# Side-chain replacements in a minibinder against Hfq

The target was the bacterial RNA-binding protein Hfq: MIANHNIQDQALENFKAEKTEITVFFLNGFQMKGVIEDFDKYVISLVSQGKHHLIYKHAISTFTVEDEATEAEATVASEE

The starting design was an 84-residue minibinder: GEYVYLNLVFSHKGKKYFIFNEPPYYPSPYNGLRVLKKGDYYEIIIYVPGRPYPFNVKAKSDEEAAKKAIEAVKEALDKYEAQQ

Predicted complex (target, then binder):
Amino acid sequence: MIANHNIQDQALENFKAEKTEITVFFLNGFQMKGVIEDFDKYVISLVSQGKHHLIYKHAISTFTVEDEATEAEATVASEE
Amino acid sequence: GEYVYLNLVFSHKGKKYFIFNEPPYYPSPYNGLRVLKKGDYYEIIIYVPGRPYPFNVKAKSDEEAAKKAIEAVKEALDKYEAQQ
């Protein structure tokens, strides 16, 4: 039985392709705002204030983006 | 219990949130949330910045559980922001 991990990778790929500025919230409460440069299975390279940061996925609580749209697309995740 | 694969994507107070968990069939390093199904109850731990927020929901399906989890996450985020 193969889990579809592409849902998670697709979100990151979209952020990277669109150069979306995201905020990464860490499990310890720290946050960092930047643009994804690249990523692999375990890590994300985020450019923040002109510096490259290597972030382990296991340290991440949430990603956020500013959202002026009120469209309902945000609830699609329940379609597991 | 059985671990449930859920990825929560929702909008709340002008921000869109992406919270990922580890799928039960494939190791993934994400620790944003953990969902354990026990019959018709779901034990959900959400790792909103700084600390875990455990709660239980009764749900007839994974979809219903996810909707309830989103509402619980919104409440937890409001509490976290109030402490800032």

All structures and binding effects described here were predicted from computer-generated interfaces, and none was measured.

## The loop beside Hfq His58 and the pairing strand

The first candidate put phenylalanine in place of the binder's Gly32, which was predicted to weaken binding. This loop glycine had lightly touched Hfq Ile60 and Ser61, and the new ring only brushed Ser61. The binder shifted, its Ser28 lost a hydrogen bond to Hfq Gln8, and its Pro29 lost contacts with Hfq Lys57 and His58. There may have been too little room for a side chain.

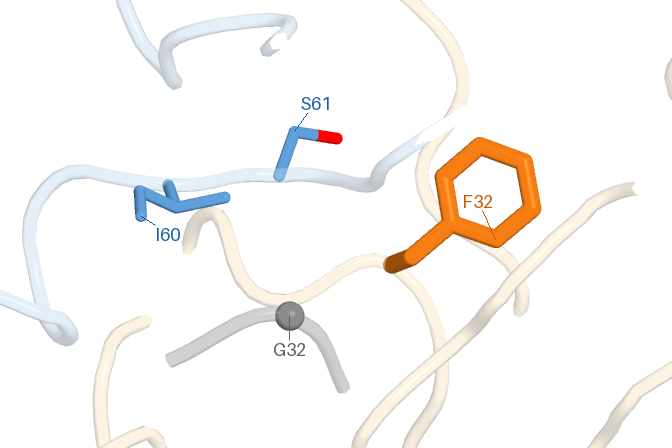
Phenylalanine in place of Gly32, with the old residue gray, the new one orange, and Hfq Ile60 and Ser61 blue. Dashes in these pictures mark polar contacts in a single prediction; the description keeps to bonds found in a majority of the models.

The candidate with glutamate in place of Phe18 and glutamine in place of Ala66 looked, in the model, like a far worse binder than the starting design. It could not be placed reliably on Hfq. Phe18, on the binder's second strand, had paired its backbone with Hfq Phe63 and packed against the target's Ala11, Phe15 and Phe63, whereas Ala66, in the binder's helix, had no lasting contact. Bringing a charge to that hydrophobic patch was the likelier cause, although neither replacement was tried alone.

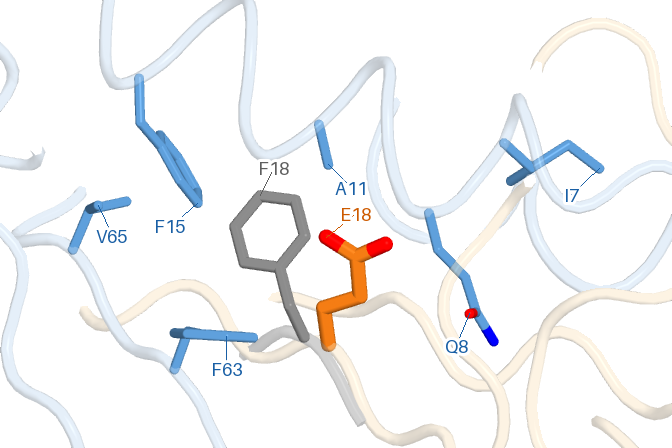
Glutamate in place of Phe18, laid onto the earlier pose near Hfq Ala11, Phe15 and Phe63.

According to the model, aspartate in place of Pro29 together with tryptophan in place of Pro49 likely enhanced binding, and this became the best design so far. Pro29 had rested against Hfq Tyr42 and Lys57 and shared a backbone hydrogen bond with His58, while aspartate only grazed the last two. In another loop, tryptophan kept proline's contact with Hfq Phe25. The binder's Asn7, Tyr30 and Asn31 gained contacts, though Ser28 lost its bond to Hfq Gln8. A negative charge near lysine or a broader ring against phenylalanine could each have helped.

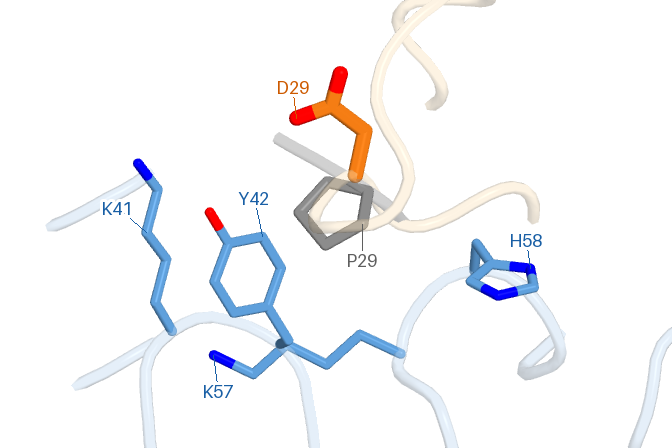
Aspartate in place of Pro29, with Hfq Lys41, Tyr42, Lys57 and His58.

## Around Hfq Asp67 and Phe25

With asparagine in place of Ser11, the binder's predicted hold on the target was essentially unchanged. On the binder's first strand, serine had hydrogen-bonded to Hfq Asp67. The longer amide instead bonded to the backbone of Hfq Thr70 and lay against Thr70 and Glu71. The trade was apparently even, and serine stayed.

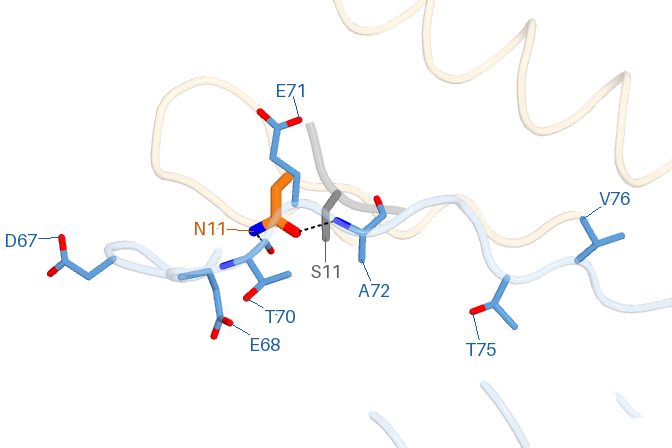
Asparagine in place of Ser11, with nearby Hfq residues including Asp67, Thr70 and Glu71.

The candidate with lysine in place of Glu2 and glutamate in place of Trp49 was expected to bind more avidly than the best design so far, and both replacements were carried forward. Glu49 still lay against Hfq Phe25, and its backbone now bonded to the target's Ser61 and Thr62. The binder's Tyr47 and Gly50 gained backbone bonds there too, although Lys15 and Asn31 lost packing elsewhere. Lys2 merely brushed Hfq Glu80, where Glu2 had lacked any steady partner. Better seating of the loop around Glu49 seemed plausible, but the replacements' contributions could not be separated.

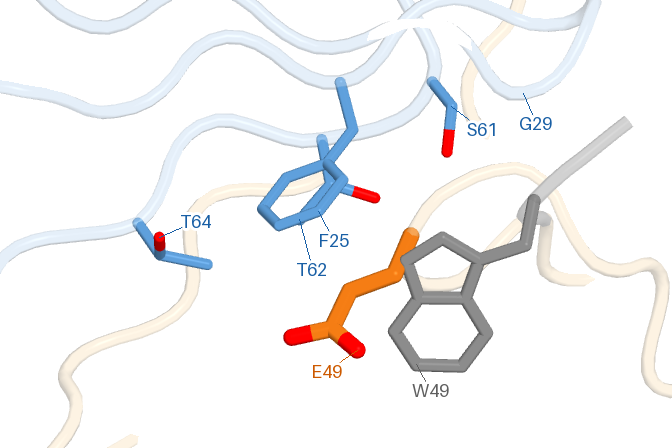
Glutamate in place of Trp49, with Hfq Phe25, Ser61 and Thr62.

## Rings facing Hfq Gln8 and Phe63

Aspartate in place of Tyr30, combined with histidine in place of Glu49, greatly weakened predicted binding. Tyr30 had spanned Hfq Gln8, Lys57, Ile60 and Phe63, whereas the short aspartate only skimmed the target's Leu27 and His58. His49 stayed against Hfq Phe25 but lost the backbone hydrogen bonds, and the binder shifted. Either loss could have contributed.

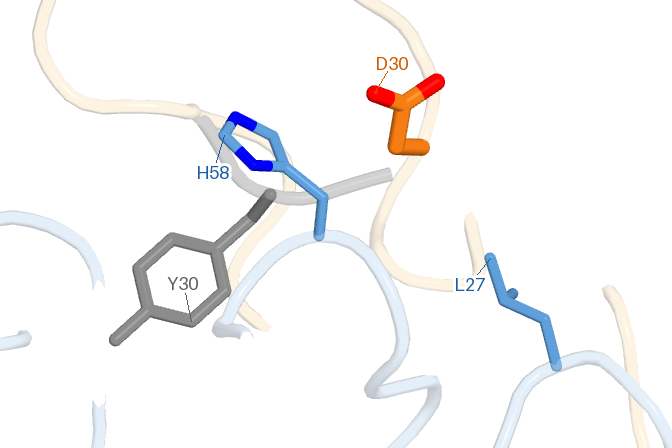
Aspartate in place of Tyr30 near Hfq Leu27 and His58, with the old binder laid onto the new pose.

With threonine in place of Phe20, the modelled binder looked far worse than the best design so far. The ring, just past the binder's second strand, had packed against Hfq Gln8 and Phe63, but threonine reached only Gln8. The binder's Tyr5 and Asn7 also lost contacts, despite a new bond from Tyr30 to Hfq Asp9. Because this replacement came alone, it gave more direct grounds to infer that the site favored a large hydrophobic side chain.

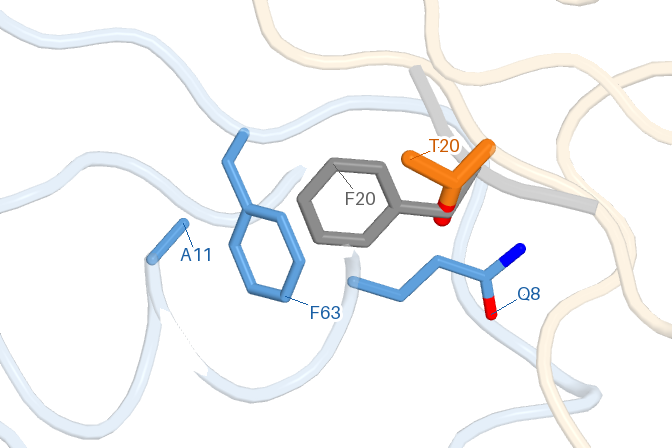
Threonine in place of Phe20, with Hfq Gln8, Ala11 and Phe63.

## Behind the contact surface

The model indicated that isoleucine in place of Val57 likely enhanced binding, and the replacement was kept. Neither residue, on the binder's fifth strand, made steady contact with Hfq, so direct contacts did not explain the result. Elsewhere, the binder's Pro27 and Asp29 settled against Hfq Lys41 and His58, respectively, and Ser28 regained its bond to Hfq Gln8. The extra carbon may have adjusted packing within the binder and so repositioned that loop.

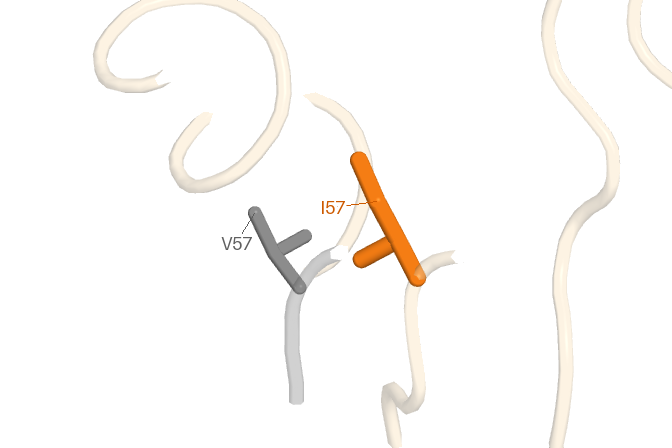
Isoleucine in place of Val57, with no Hfq residue close enough to be drawn.

## Contacts with Hfq Leu27, Phe25 and His58

With serine in place of Tyr47 and leucine in place of Glu49, the binder's computed hold was much weaker. Tyr47, on the fourth strand, had covered Hfq Leu27 and Ser61. Serine kept the backbone bonds and added a hydrogen bond to Ser61, but no longer reached Leu27. Leu49 preserved glutamate's contacts and also packed against Hfq Thr62. The binder nevertheless shifted, and its Asn7, Asn21 and Ser28 lost contacts with Hfq Gln8, which may have outweighed the local gains.

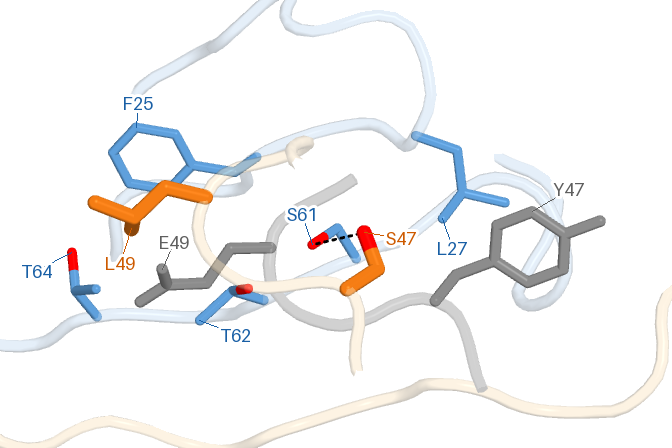
Serine in place of Tyr47 and leucine in place of Glu49, with Hfq Phe25, Leu27, Ser61 and Thr62.

The candidate with tyrosine in place of both Asp29 and Glu49 was predicted to bind far less avidly than the best design so far. Asp29 had leaned on Hfq His58, while Tyr29 bonded to that residue's backbone and spread across the target's His5, Lys41, Tyr42 and Lys57. Tyr49 remained against Hfq Phe25 without its backbone bonds, and the binder's Tyr47 and Gly50 lost contacts with Hfq Ser61. Wider packing in one loop apparently could not repay the losses around the other.

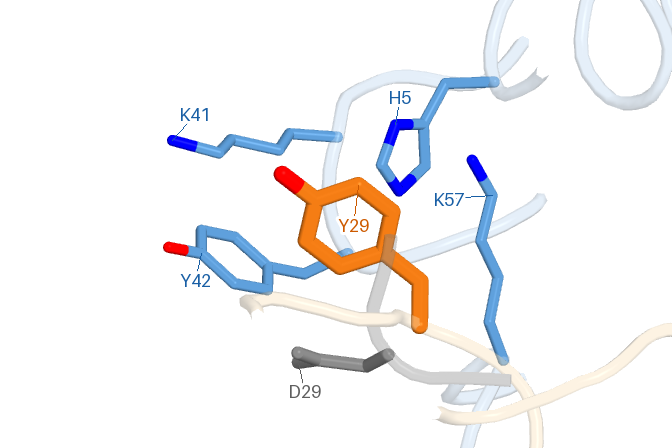
Tyrosine in place of Asp29 near Hfq His5, Lys41, Tyr42 and Lys57, with the old binder laid onto the new pose.

By the model's account, serine in place of Tyr47 with histidine in place of Glu49 likely diminished binding sharply. Ser47 retained only a backbone bond to Hfq Ser61, and His49 only the packing against Hfq Phe25. Both candidates carrying Ser47 had lost contact with Hfq Leu27, which suggested a role for the tyrosine ring, though position 49 changed each time too.

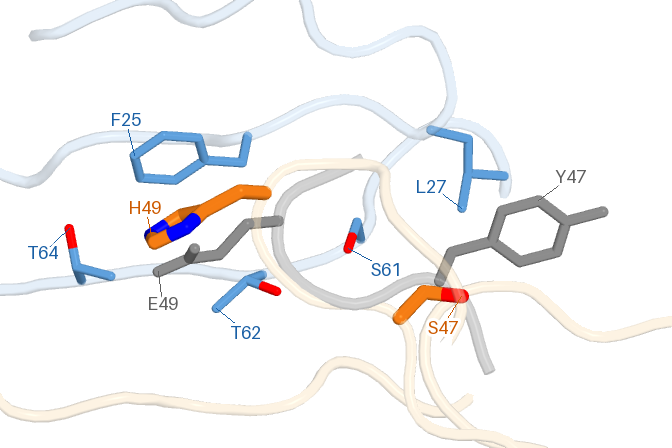
Serine in place of Tyr47 and histidine in place of Glu49, with Hfq Phe25, Leu27, Ser61 and Thr62.

## The pairing strand and the loops around Hfq's first helix

With serine in place of Lys16 and asparagine in place of Ser28, the predicted hold on Hfq was far weaker. Lys16, on the second strand, had paired its backbone with Hfq Val65, and Ser28 had bonded to Hfq Gln8. No dependable arrangement of the complex emerged. Both new residues could in principle make such bonds, so the old contacts left the result unexplained.

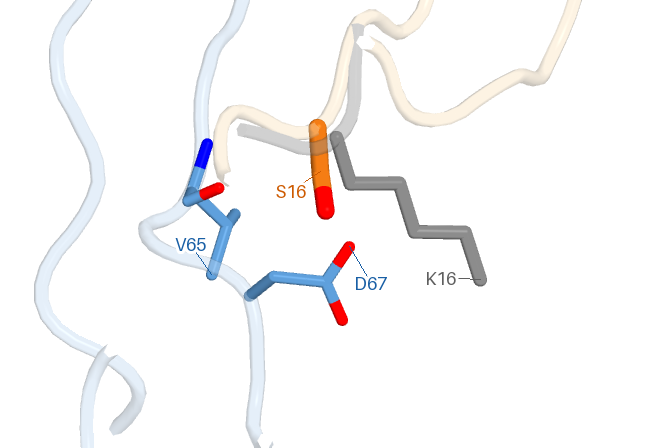
Serine in place of Lys16, laid onto the earlier pose beside Hfq Val65 and Asp67.

Glutamate in place of Pro27 and histidine in place of Asn31 were together predicted to weaken binding greatly. Glu27 lost proline's contact with Hfq Lys41. Asn31 had bonded to the backbone of Hfq His58, but histidine only grazed the target's Phe25, Phe26, Leu27 and Ser61 as the binder shifted. Removing both a rigid proline and a compact hydrogen-bonding amide may have unsettled the loop.

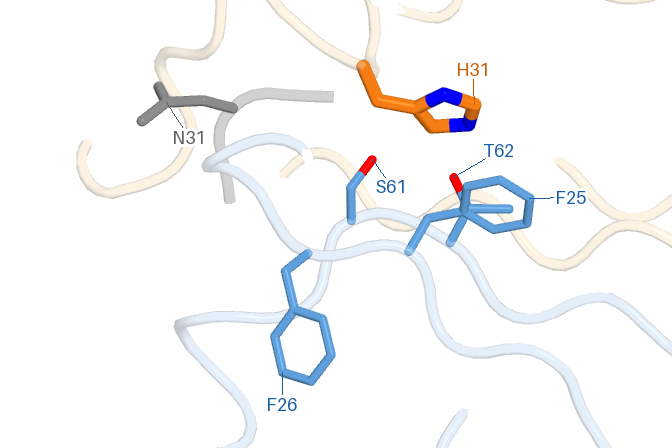
Histidine in place of Asn31 near Hfq Phe25, Phe26, Ser61 and Thr62, with the old binder laid onto the new pose.

The candidate with glutamate in place of Tyr30 and tyrosine in place of Glu49 looked far worse in the prediction than the best design so far. Glu30 gave up the packing against Hfq Gln8, Lys57 and Phe63 for a faint touch on His58. Tyr49 lost the backbone bonds and only skimmed Hfq Phe25, Gly29 and Gln31. An acid again seemed a poor substitute for Tyr30, although again it had not come alone.

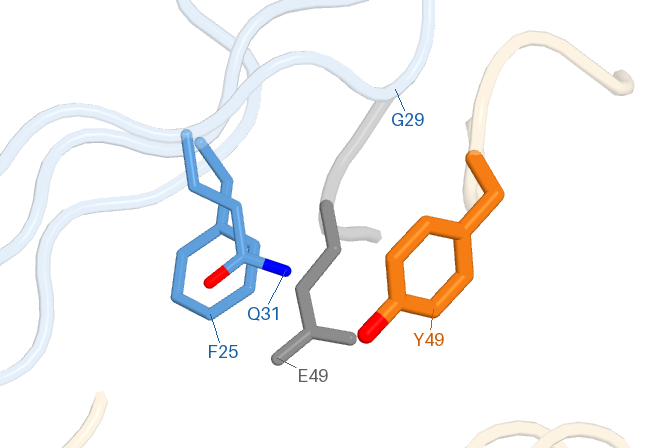
Tyrosine in place of Glu49 near Hfq Phe25, Gly29 and Gln31, with the old binder laid onto the new pose.

The model suggested that tryptophan in place of Tyr5 with leucine in place of Lys16 likely diminished binding by a wide margin. Tyr5, in the binder's opening loop, had bonded to the backbones of Hfq Asn4 and His5 and packed against Asn4 and Gln8. Tryptophan is bulkier and lacks the hydroxyl, while leucine could in principle have kept the pairing with Hfq Val65. The binder's placement was too uncertain to show what had changed.

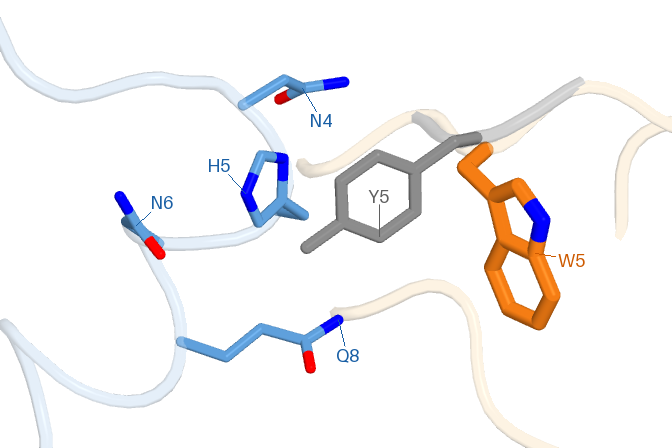
Tryptophan in place of Tyr5, laid onto the earlier pose beside Hfq Asn4, His5, Asn6 and Gln8.

The candidate with glutamate in place of Gly32 was expected to bind much less avidly than the best design so far. Glycine's light contact with Hfq Ile60 and Ser61 disappeared, and glutamate found no steady partner. The binder shifted, breaking the bonds from its Asn21 and Ser28 to Hfq Gln8. An aromatic and an acidic residue had now both displaced it, suggesting that the loop depended on glycine's small size or backbone freedom.

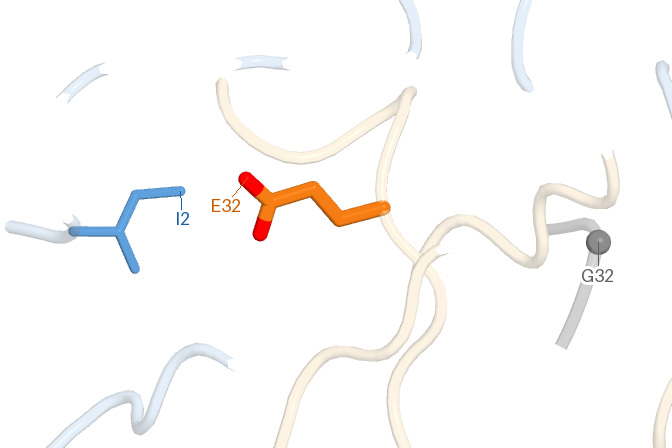
Glutamate in place of Gly32, with Hfq Ile2 drawn and the old binder laid onto the new pose.

## The whole interface

The best design overall carried lysine in place of Glu2, aspartate in place of Pro29, glutamate in place of Pro49 and isoleucine in place of Val57: GKYVYLNLVFSHKGKKYFIFNEPPYYPSDYNGLRVLKKGDYYEIIIYVEGRPYPFNIKAKSDEEAAKKAIEAVKEALDKYEAQQ

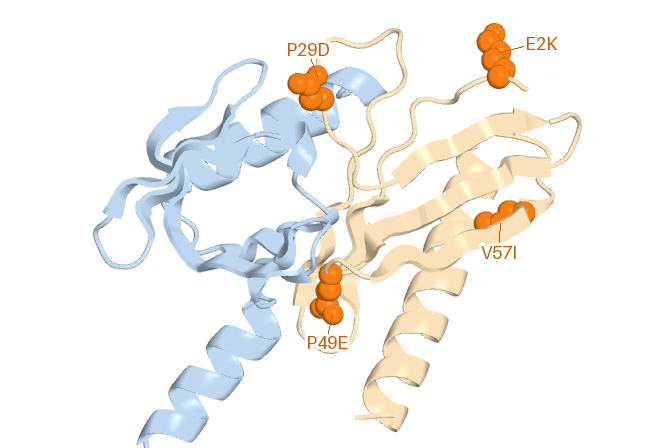
The final complex, with Hfq pale blue, the binder pale orange and the side chains that differ from the start as orange spheres.

This design was predicted to bind far better than the start, with a confidently modelled interface. The predictions favored a binder strand paired with Hfq Phe63 and Val65, and aromatic rings at binder positions 18, 20 and 30 covering Hfq Phe63 and the adjacent helix, with the cleanest evidence for Phe20. They also favored keeping the binder's Tyr5 near Hfq Asn4, Asn31 at Hfq His58 and Tyr47 against Hfq Leu27. The preferred combination included Asp29, Ile57 behind the contact surface, and Glu49 with its backbone bonded to Hfq Ser61 and Thr62.

The predictions argued against a large side chain at binder position 32 or a small polar one at 20 and, less directly, against acids at 18 or 30 and serine at 47. They tended to reward added contacts only when the existing aromatic packing and the backbone bonds along Hfq's strand survived.